Ranking minibinder variants against the Rhodococcus tail terminator

The target is the tail terminator protein from Rhodococcus.

Target sequence: MVVSTPLPFANAEKLVILALEDLGWTDIDPPPEDVEIGIRVNRVGGTDDGITDYPRFEISCFAPSYDEVNDLSETVRDRMLALGGEVFVLDGRRVTIDFCRTDVPPESTPYENPDRIRKTAWYQAGLMRPRPA

Starting binder sequence: DDEDFLERYDNYVDSIEYYFELSQQLIDQFIQAVRDGDRDQAEENFRLTIIAIEKFFRAIGRQLQLIYDYLNQ

The predicted pose of the binder on its target:
């Protein structure tokens, strides 16, 4: 196989949004005021080695009650930990996730809106460069 | 379940093949850089070769872990 110029690394935030969007409103911004249950996904660092991208994700879950936010955050954690070996299609290209692990398990974090409870977790993943679908 | 396992197994086979082929291409590029006298390019290609080989073995390891977990569920 002849190697051409490698494609840029995939948008890691879009990939995780795709992986979580069936669980509730999911975006890089906090849920809007009229959304009670939602997920915020941000890439907050990571490295690459030229072959694999290693994003670090900050994922916040929002809900009106502790039980709801705890259940959502643990469902998200299960989904994130199951990413290893999955292939996503993003912008018409295959992106394989080599692994995903928890860095910091879900923990309560202060949030300015007292009607919403927030739990935040941090994850580390490894993503292959995009390849033809 | 069995369908999820088989799909992930095949995805890891695909990753293993990708890293193997990449490592071979990087070795060829390393050799060509040596022939060209381009030491900086040769060093970079060799560094990337080592990383690609590591990922080849890590993908095998992940696939073996997947099999082990499936057999012990």
């Amino acid at each position: 196989m002849v190697v051409s110029t490698p494609l840029p690394f995939a948008n890691a935030e879009k990939l995780v949004i795709l992986a979580l969007e069936d669980l509730g409103w999911t975006d890089i911004d906090p849920p809007p005021e009229d959304v009670e249950i939602g997920i915020r996904v941000n890439r907050v660092g990571g490295t690459d080695d030229g072959i694999t991208d290693y994003p670090r994700f900050e994922i916040s879950c929002f809900a009106p009650s502790y039980d709801e936010v705890n259940d959502l955050s643990e469902t998200v954690r299960d989904r994130m930990l199951a990413l290893g070996g999955e292939v996503f299609v993003l912008d018409g290209r295959r992106v394989t996730i080599d692994f995903c692990r928890t860095d910091v398990p879900p923990e309560s974090t202060p949030y300015e809106n007292p009607d919403r409870i927030r739990k935040t977790a941090w994850y580390q993943a490894g993503l292959m460069r995009p390849r033809p679908a | 379940d069995d369908e999820d396992f088989l799909e992930r197994y095949d995805n890891y086979v695909d990753s293993i093949e990708y890293y193997f082929e990449l490592s071979q291409q990087l070795i060829d590029q390393f050799i060509q850089a040596v022939r060209d006298g381009d030491r900086d390019q040769a060093e970079e290609n060799f560094r990337l070769t080592i990383i690609a080989i590591e990922k080849f073995f890590r993908a095998i390891g992940r696939q073996l872990q997947l099999i082990y977990d499936y057999l012990n569920q």

Every structure and binding outcome here comes from a prediction model, and none is measured.

Step 1 makes the change Arg8Lys in the binder's first helix, and the variant outperforms the starting design in silico. Arginine forms a salt bridge with target Glu86 and hydrogen bonds to the backbone of target Ala82 and Gly84. Lysine keeps the bridge and the Ala82 bond, gives up the Gly84 bond and rests against target Gly85. The shorter positive side chain may fit this spot more comfortably, though the contacts show no clear advantage. This variant becomes the working design.

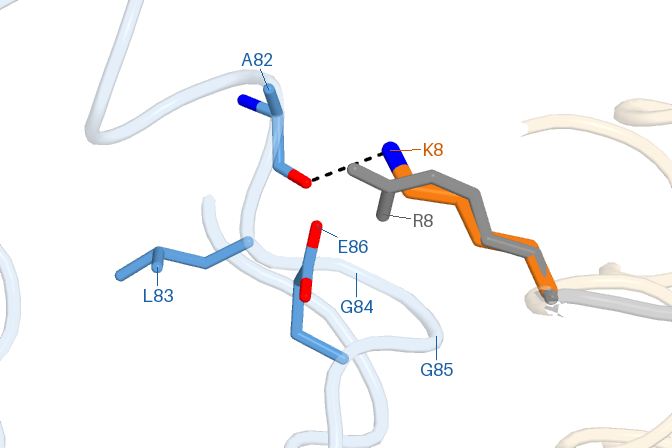
Arg8Lys beside target Ala82 through Glu86, with the old side chain in gray, the new one in orange and target residues in blue. Only one of the repeated predictions is pictured each time, with dashes for its possible hydrogen bonds; only those that persist from model to model count as bonds in the text.

Step 2, Lys55Thr in the second helix, is expected to give a stronger binder and is carried forward. Lysine pairs with target Asp49 and hydrogen bonds to target Thr52 and Tyr54, whereas threonine only grazes target Ile51 and Arg129. The binder settles into a different position, where its Asn11 bonds to target Thr96 and Arg131 and its Lys8 switches from the target's Ala82 backbone to that of Gly84. A smaller residue here plausibly lets the whole binder seat better.

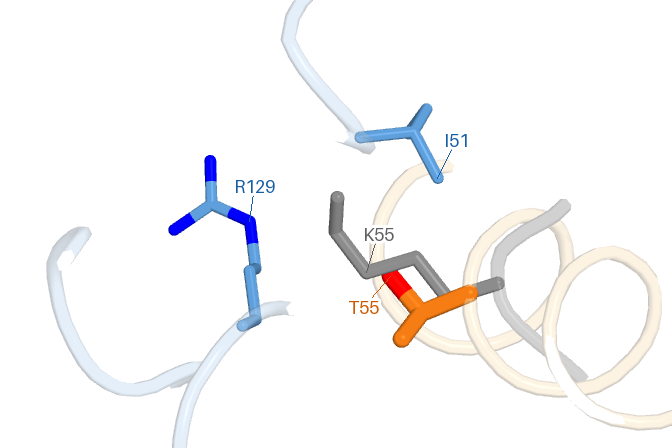
Lys55Thr near target Ile51 and Arg129, with the old binder overlaid on the new pose.

Step 3 tries Arg58Asn, and predicted binding stays about the same. In the working design, Arg58 on the second helix holds the polar partners Lys55 once had, target Asp49, Thr52 and Tyr54, and leans on target Ile51. Asparagine retains only the hydrogen bond to Thr52. The arginine's network seems to be worth little overall, perhaps because these polar groups do nearly as well with water. Arg58 stays.

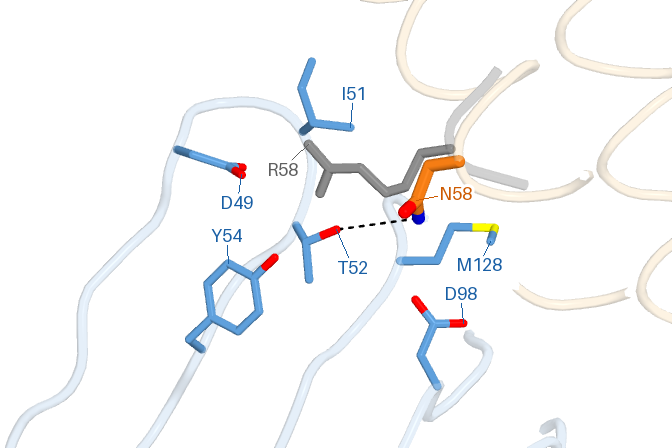
Arg58Asn among target Asp49, Ile51, Thr52 and Tyr54.

With Lys8Ile in step 4, the variant underperforms the working design by a wide margin in silico. Isoleucine still lies against target Gly85 and Glu86, but it can form neither the salt bridge to Glu86 nor the hydrogen bond to the target's Gly84 backbone. The binder also moves, and its Asn11 lets go of target Thr96 and Arg131. The lysine's charged tip appears to help anchor this end of the helix, and the change is dropped.

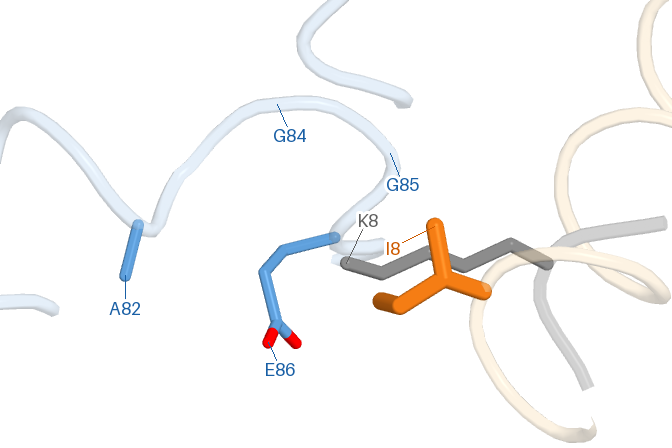
Lys8Ile next to target Ala82, Gly84, Gly85 and Glu86.

Step 5 is Arg62Tyr, which comes out about level with the working design in silico. This second-helix arginine lies across target Asp98 and Phe99, both in a strand, and forms a salt bridge with the aspartate. Tyrosine covers the same pair, reaches target Met128 and hydrogen bonds to target Thr52. The new contacts may roughly repay the lost charge pair. The change is not adopted.

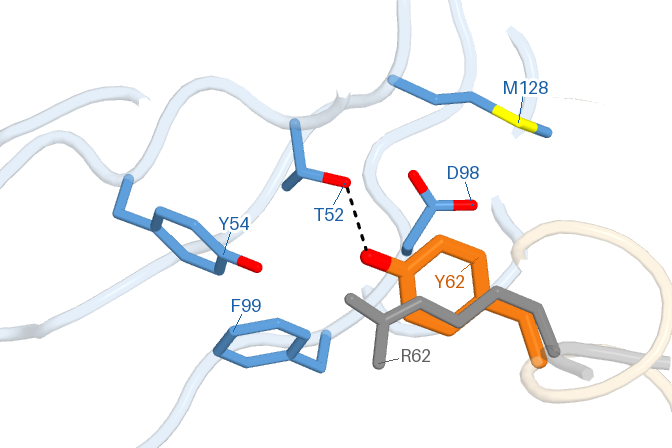
Arg62Tyr with target Thr52, Asp98, Phe99 and Met128.

Step 6 introduces Lys8Tyr, and the result is expected to be a weaker binder. The ring touches target Gly85, but the salt bridge to target Glu86 and the backbone bond to target Gly84 are gone. Elsewhere, binder Gln29 gains a hydrogen bond to target Ser4, while binder Arg62 loses its bridge to target Asp98. Aromatic surface seems a poor substitute for an ammonium group among these oxygen atoms, and Lys8 remains.

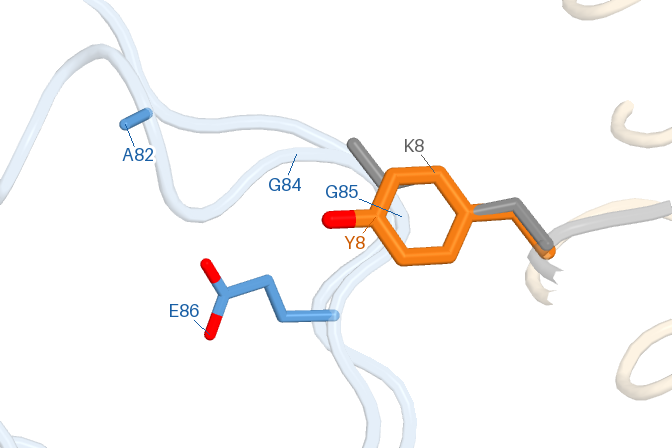
Lys8Tyr alongside target Gly84, Gly85 and Glu86.

In step 7, Arg58Glu makes no appreciable difference to predicted binding. Glutamate keeps the contact with target Ile51 and the hydrogen bond to target Thr52, but loses the links to target Asp49 and Tyr54. Reversing a charge is a demanding test of a salt bridge, so this tolerance suggests that the pairing with Asp49 contributes little. The working design is unchanged.

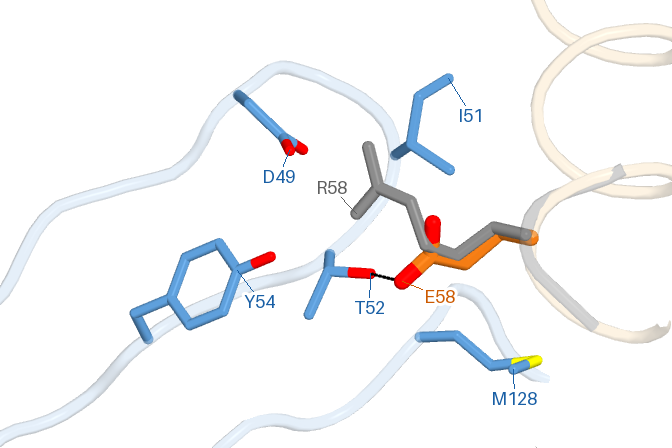
Arg58Glu facing target Asp49, Ile51, Thr52 and Tyr54.

Step 8, Asn11Met in the first helix, is expected to give a much weaker binder and is set aside. Asparagine sits against target Val87 and hydrogen bonds to target Thr96 and Arg131. Methionine touches Val87 and Thr96 but makes neither bond, and one helical turn away, binder Lys8 loses its salt bridge to target Glu86. The compact amide probably matters both for its own bonds and for letting its neighbor reach the target.

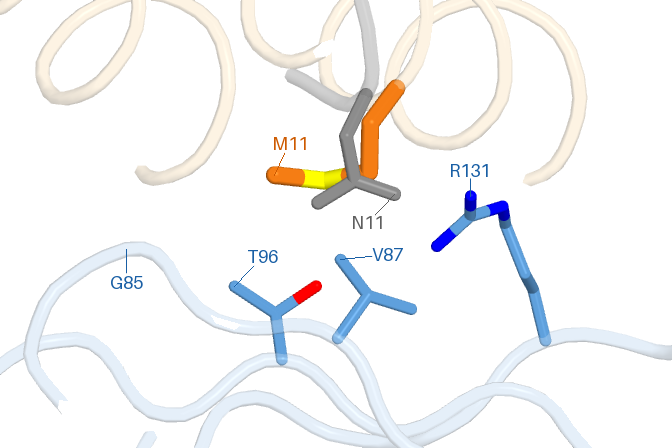
Asn11Met amid target Gly85, Val87, Thr96 and Arg131.

Step 9 removes a side chain with Lys8Gly, and the variant underperforms in silico. Glycine has no lasting contact with the target, so the lysine's interactions with target Gly84, Gly85 and Glu86 all disappear. Glycine also tends to destabilize helices, which may add to the cost. Still, the penalty is smaller than with isoleucine, suggesting that an ill-fitting side chain can do more harm than an absent one. The working design keeps its lysine.

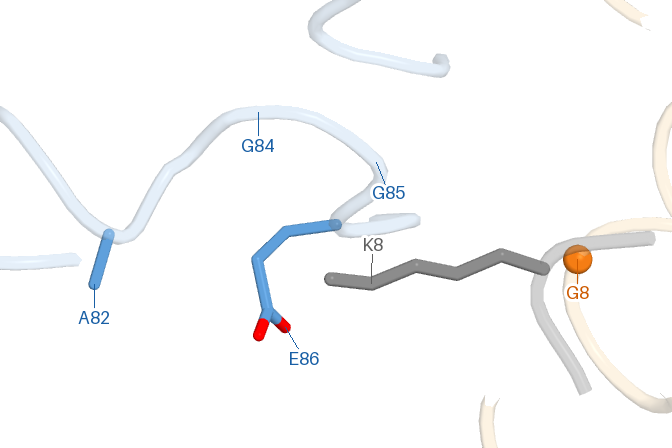
Lys8Gly by target Ala82, Gly84, Gly85 and Glu86.

Step 10 brings in Arg62Trp, which outperforms the working design in silico and is retained. Tryptophan lies on target Asp98 and Phe99 as arginine does, without the salt bridge. Along the first helix, binder Lys8, Tyr12 and Ser15 gain contacts with target Ala82, Gly85 and Met128 respectively, although binder Asn11 loses its bonds to target Thr96 and Arg131. Since tyrosine brings no gain here, an aromatic ring alone seems insufficient, and the broader indole may cover the Phe99 patch better.

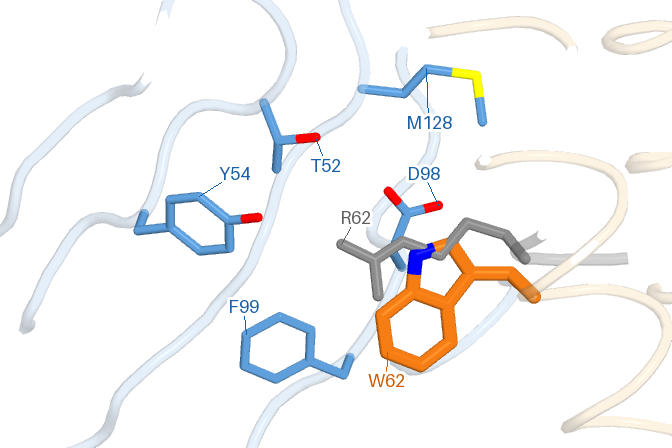
Arg62Trp near target Asp98, Phe99 and Met128.

For step 11 the change is Arg58Val, and the variant is expected to bind about as well as the working design. Valine only brushes target Ile51 and Thr52, leaving none of the arginine's polar interactions with target Asp49, Thr52 or Tyr54. Together with the asparagine and glutamate results, this implies that a position can look well connected and still supply little net binding. Arg58 is left in place.

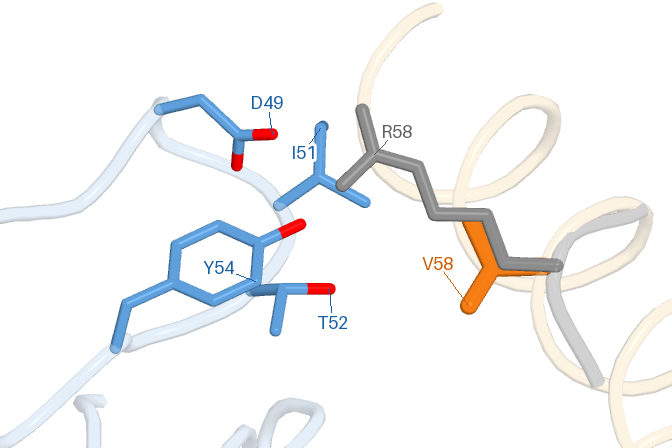
Arg58Val with target Asp49, Ile51, Thr52 and Tyr54.

Step 12 tests Thr55Trp, which heavily underperforms in silico. In the current working design, threonine rests against target Met128. Tryptophan instead reaches target Pro6, Ile51 and Arg129 and bonds to the backbone of that isoleucine. Meanwhile binder Tyr12 and Ser15 come away from target Met128, and Ser15 loses its bond to target Arg131. The large ring may act as a wedge that holds the first helix off the target, which fits the earlier preference for threonine over lysine. Thr55 stays.

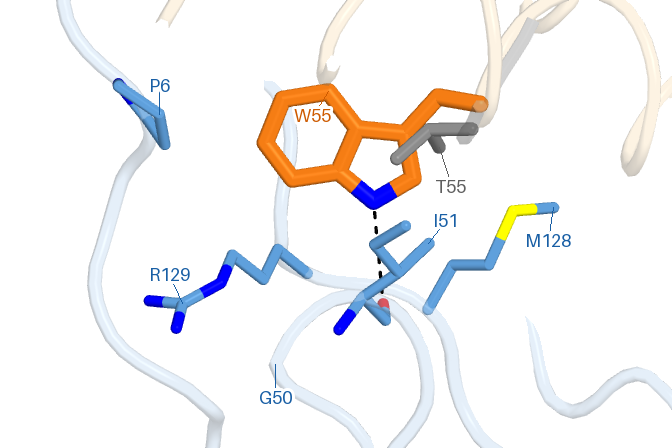
Thr55Trp among target Pro6, Ile51, Met128 and Arg129.

In step 13, Leu26Arg yields what is expected to be a weaker binder. This first-helix leucine lightly skims target Ser4, Thr5 and Pro6 in the N-terminal loop. Arginine engages the loop more directly, touching target Val3 and bonding to the Ser4 backbone. However, binder Ser15 and Tyr19 lose contact with target Met128, and Ser15 no longer bonds to target Arg131. A gain at the rim apparently costs fit at the center, and the change is discarded.

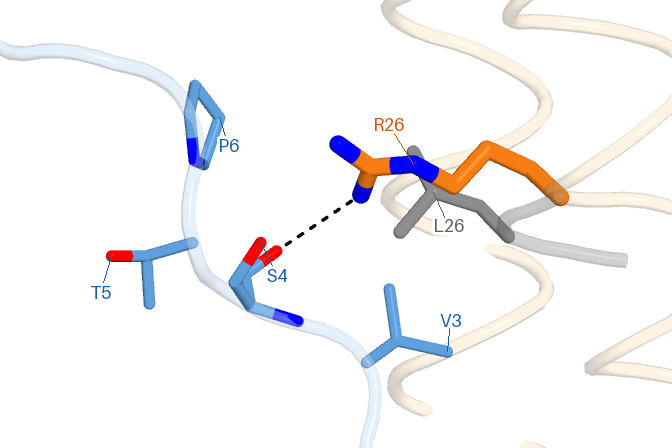
Leu26Arg beside target Val3, Ser4, Thr5 and Pro6.

Step 14, Lys8Met, underperforms the working design in silico and is not kept. At this stage, lysine hydrogen bonds to the backbone of target Ala82 and Gly84 and lies along target Gly85 and Glu86. Methionine keeps only the Gly85 contact. Because methionine resembles lysine in length and flexibility, this comparison points to the charged, hydrogen-bonding tip as the feature that counts.

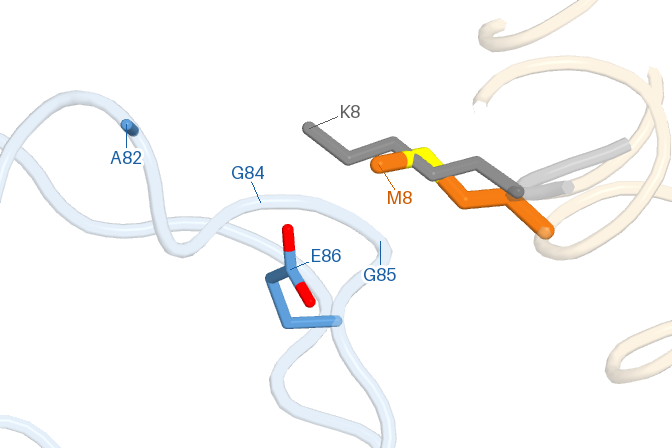
Lys8Met facing target Ala82, Gly84, Gly85 and Glu86.

Step 15 makes the change Ile51Leu in the binder's second helix, and weaker binding is predicted. The binder's isoleucine nestles among target Pro6, Arg129 and the target's own Ile51. Leucine keeps the first two but loses the target isoleucine, and binder Tyr12 and Ser15 slip off target Met128. The two side chains are hydrophobic isomers, so the placement of the branch is the likely cause. The binder keeps Ile51.

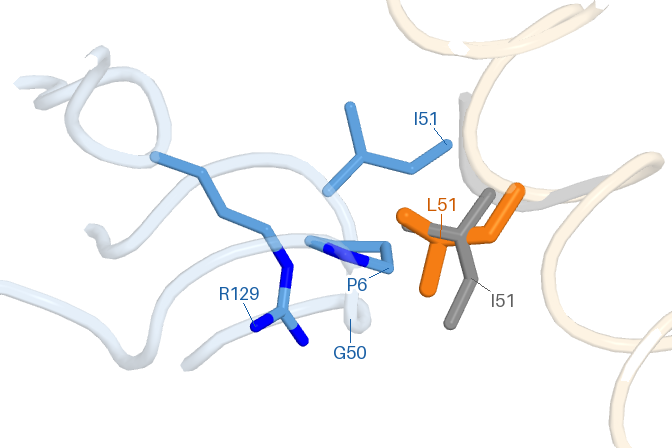
Binder Ile51Leu with target Pro6, Gly50, Ile51 and Arg129.

With Arg58Trp, step 16 underperforms in silico. Tryptophan lies against target Ile51 and makes none of the arginine's polar contacts with target Asp49, Thr52 and Tyr54. Valine loses those without penalty, so bulk is the more plausible explanation. Consistent with a disturbed fit, binder Lys8 and Tyr19 lose backbone bonds to target Ala82 and Arg129 respectively. The working design stays as it is.

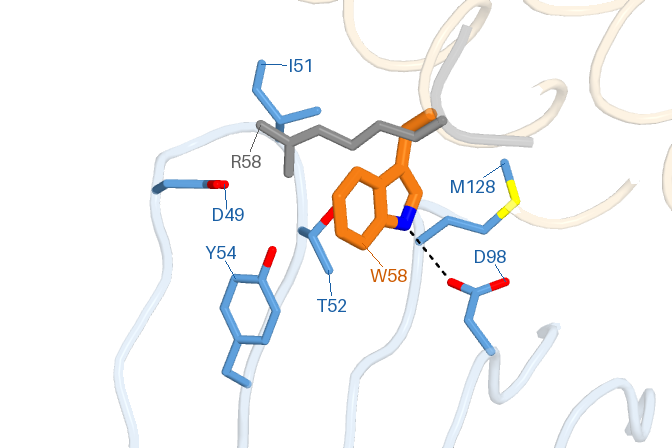
Arg58Trp next to target Asp49, Ile51, Thr52 and Tyr54.

Step 17 is Ile51Lys on the binder, which is expected to make it a weaker binder. Lysine touches target Asp49 and Ile51 without forming a salt bridge, and leaves target Pro6 and Arg129. The binder changes position, with its Lys8 losing the bond to target Gly84 and its Tyr12 parting from target Thr96 and Asp98. As with leucine, the isoleucine's particular nonpolar shape seems hard to replace, and the change is dropped.

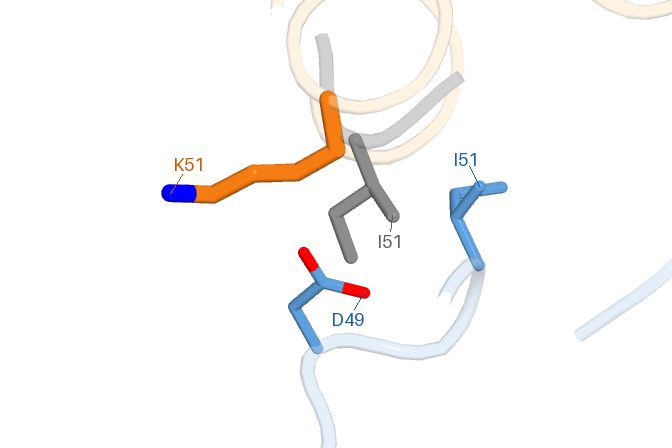
Binder Ile51Lys near target Asp49 and Ile51, with the old binder superimposed on the new pose.

Step 18 tries Glu7Arg in the first helix, and it outperforms the working design in silico. Glutamate has no persistent partner on the target, whereas arginine forms a salt bridge with target Glu86. Nearby, binder Lys8 settles against target Gly84 and binder Asn11 bonds to the backbone of target Gly85. With binder Asp4 also close to Glu86, replacing an acid with a base probably improves the local charge balance. Arg7 joins the working design.

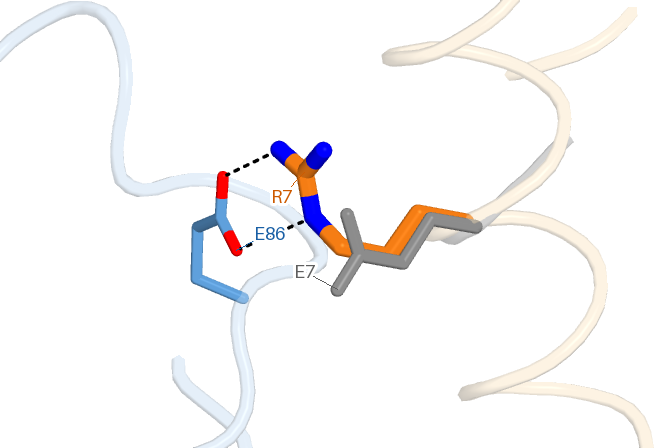
Glu7Arg and target Glu86.

In step 19, Tyr18Leu is expected to produce a weaker binder. This first-helix tyrosine lies against target Arg131 and Pro132 in the C-terminal loop. Leucine touches target Met128 and Arg131 but misses the proline, and the binder shifts so that its Lys8 loses hold of target Gly84. Flat aromatic rings often sit well on proline and arginine, which may explain the preference. Tyr18 is retained.

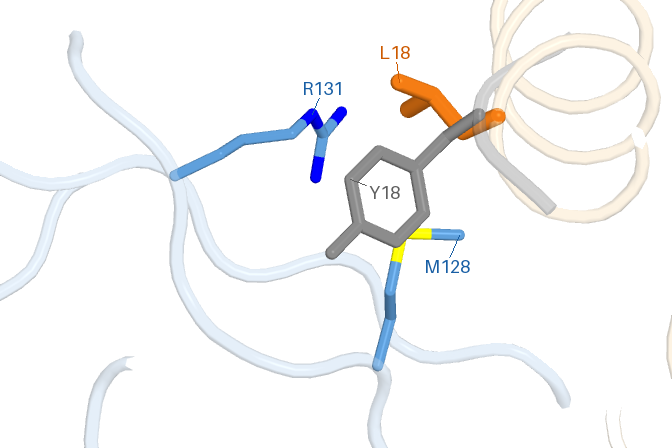
Tyr18Leu by target Met128 and Arg131, with the old binder overlaid on the new pose.

The best design of the series is the one from step 18, which carries Glu7Arg, Arg8Lys, Lys55Thr and Arg62Trp. It is expected to be a far stronger binder than the starting design, and its interface is modelled with confidence.

Final sequence: DDEDFLRKYDNYVDSIEYYFELSQQLIDQFIQAVRDGDRDQAEENFRLTIIAIETFFRAIGWQLQLIYDYLNQ

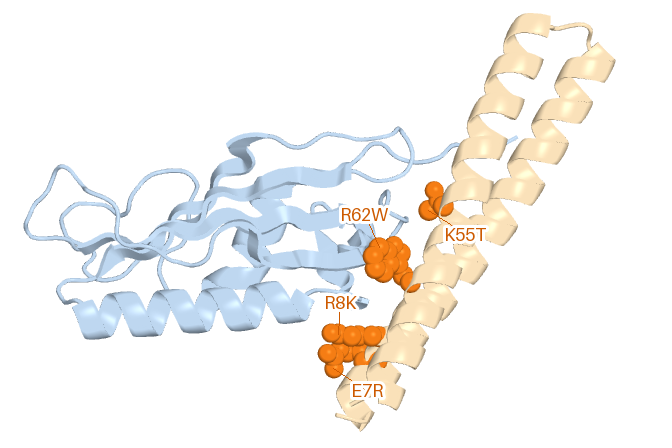
The whole final complex, with the target in pale blue, the binder in pale orange and the side chains that differ from the start as orange spheres.

Against this target, the predictions favor a first helix that brings positive charge and hydrogen bond donors to the target stretch from Ala82 to Val87. That means arginine at binder position 7, lysine at 8 and a compact amide, asparagine, at 11. Farther along, they favor tyrosine over leucine at 18, against target Arg131 and Pro132. Binder Tyr12, Ser15 and Tyr19 gather around target Met128. They are never changed directly, but several variants with weaker predicted binding loosen those contacts.

On the second helix, the predictions favor isoleucine at binder position 51, a small residue such as threonine at 55, and tryptophan at 62 over target Asp98 and Phe99. Position 58 accepts positive, negative, neutral polar and small nonpolar side chains. The choices they disfavor are uncharged residues at binder position 8, methionine at 11, arginine at 26, leucine or lysine at 51, and tryptophan at 55 or 58. Extra local contacts are no guarantee of stronger predicted binding, so each change is best judged by how the whole binder sits afterward.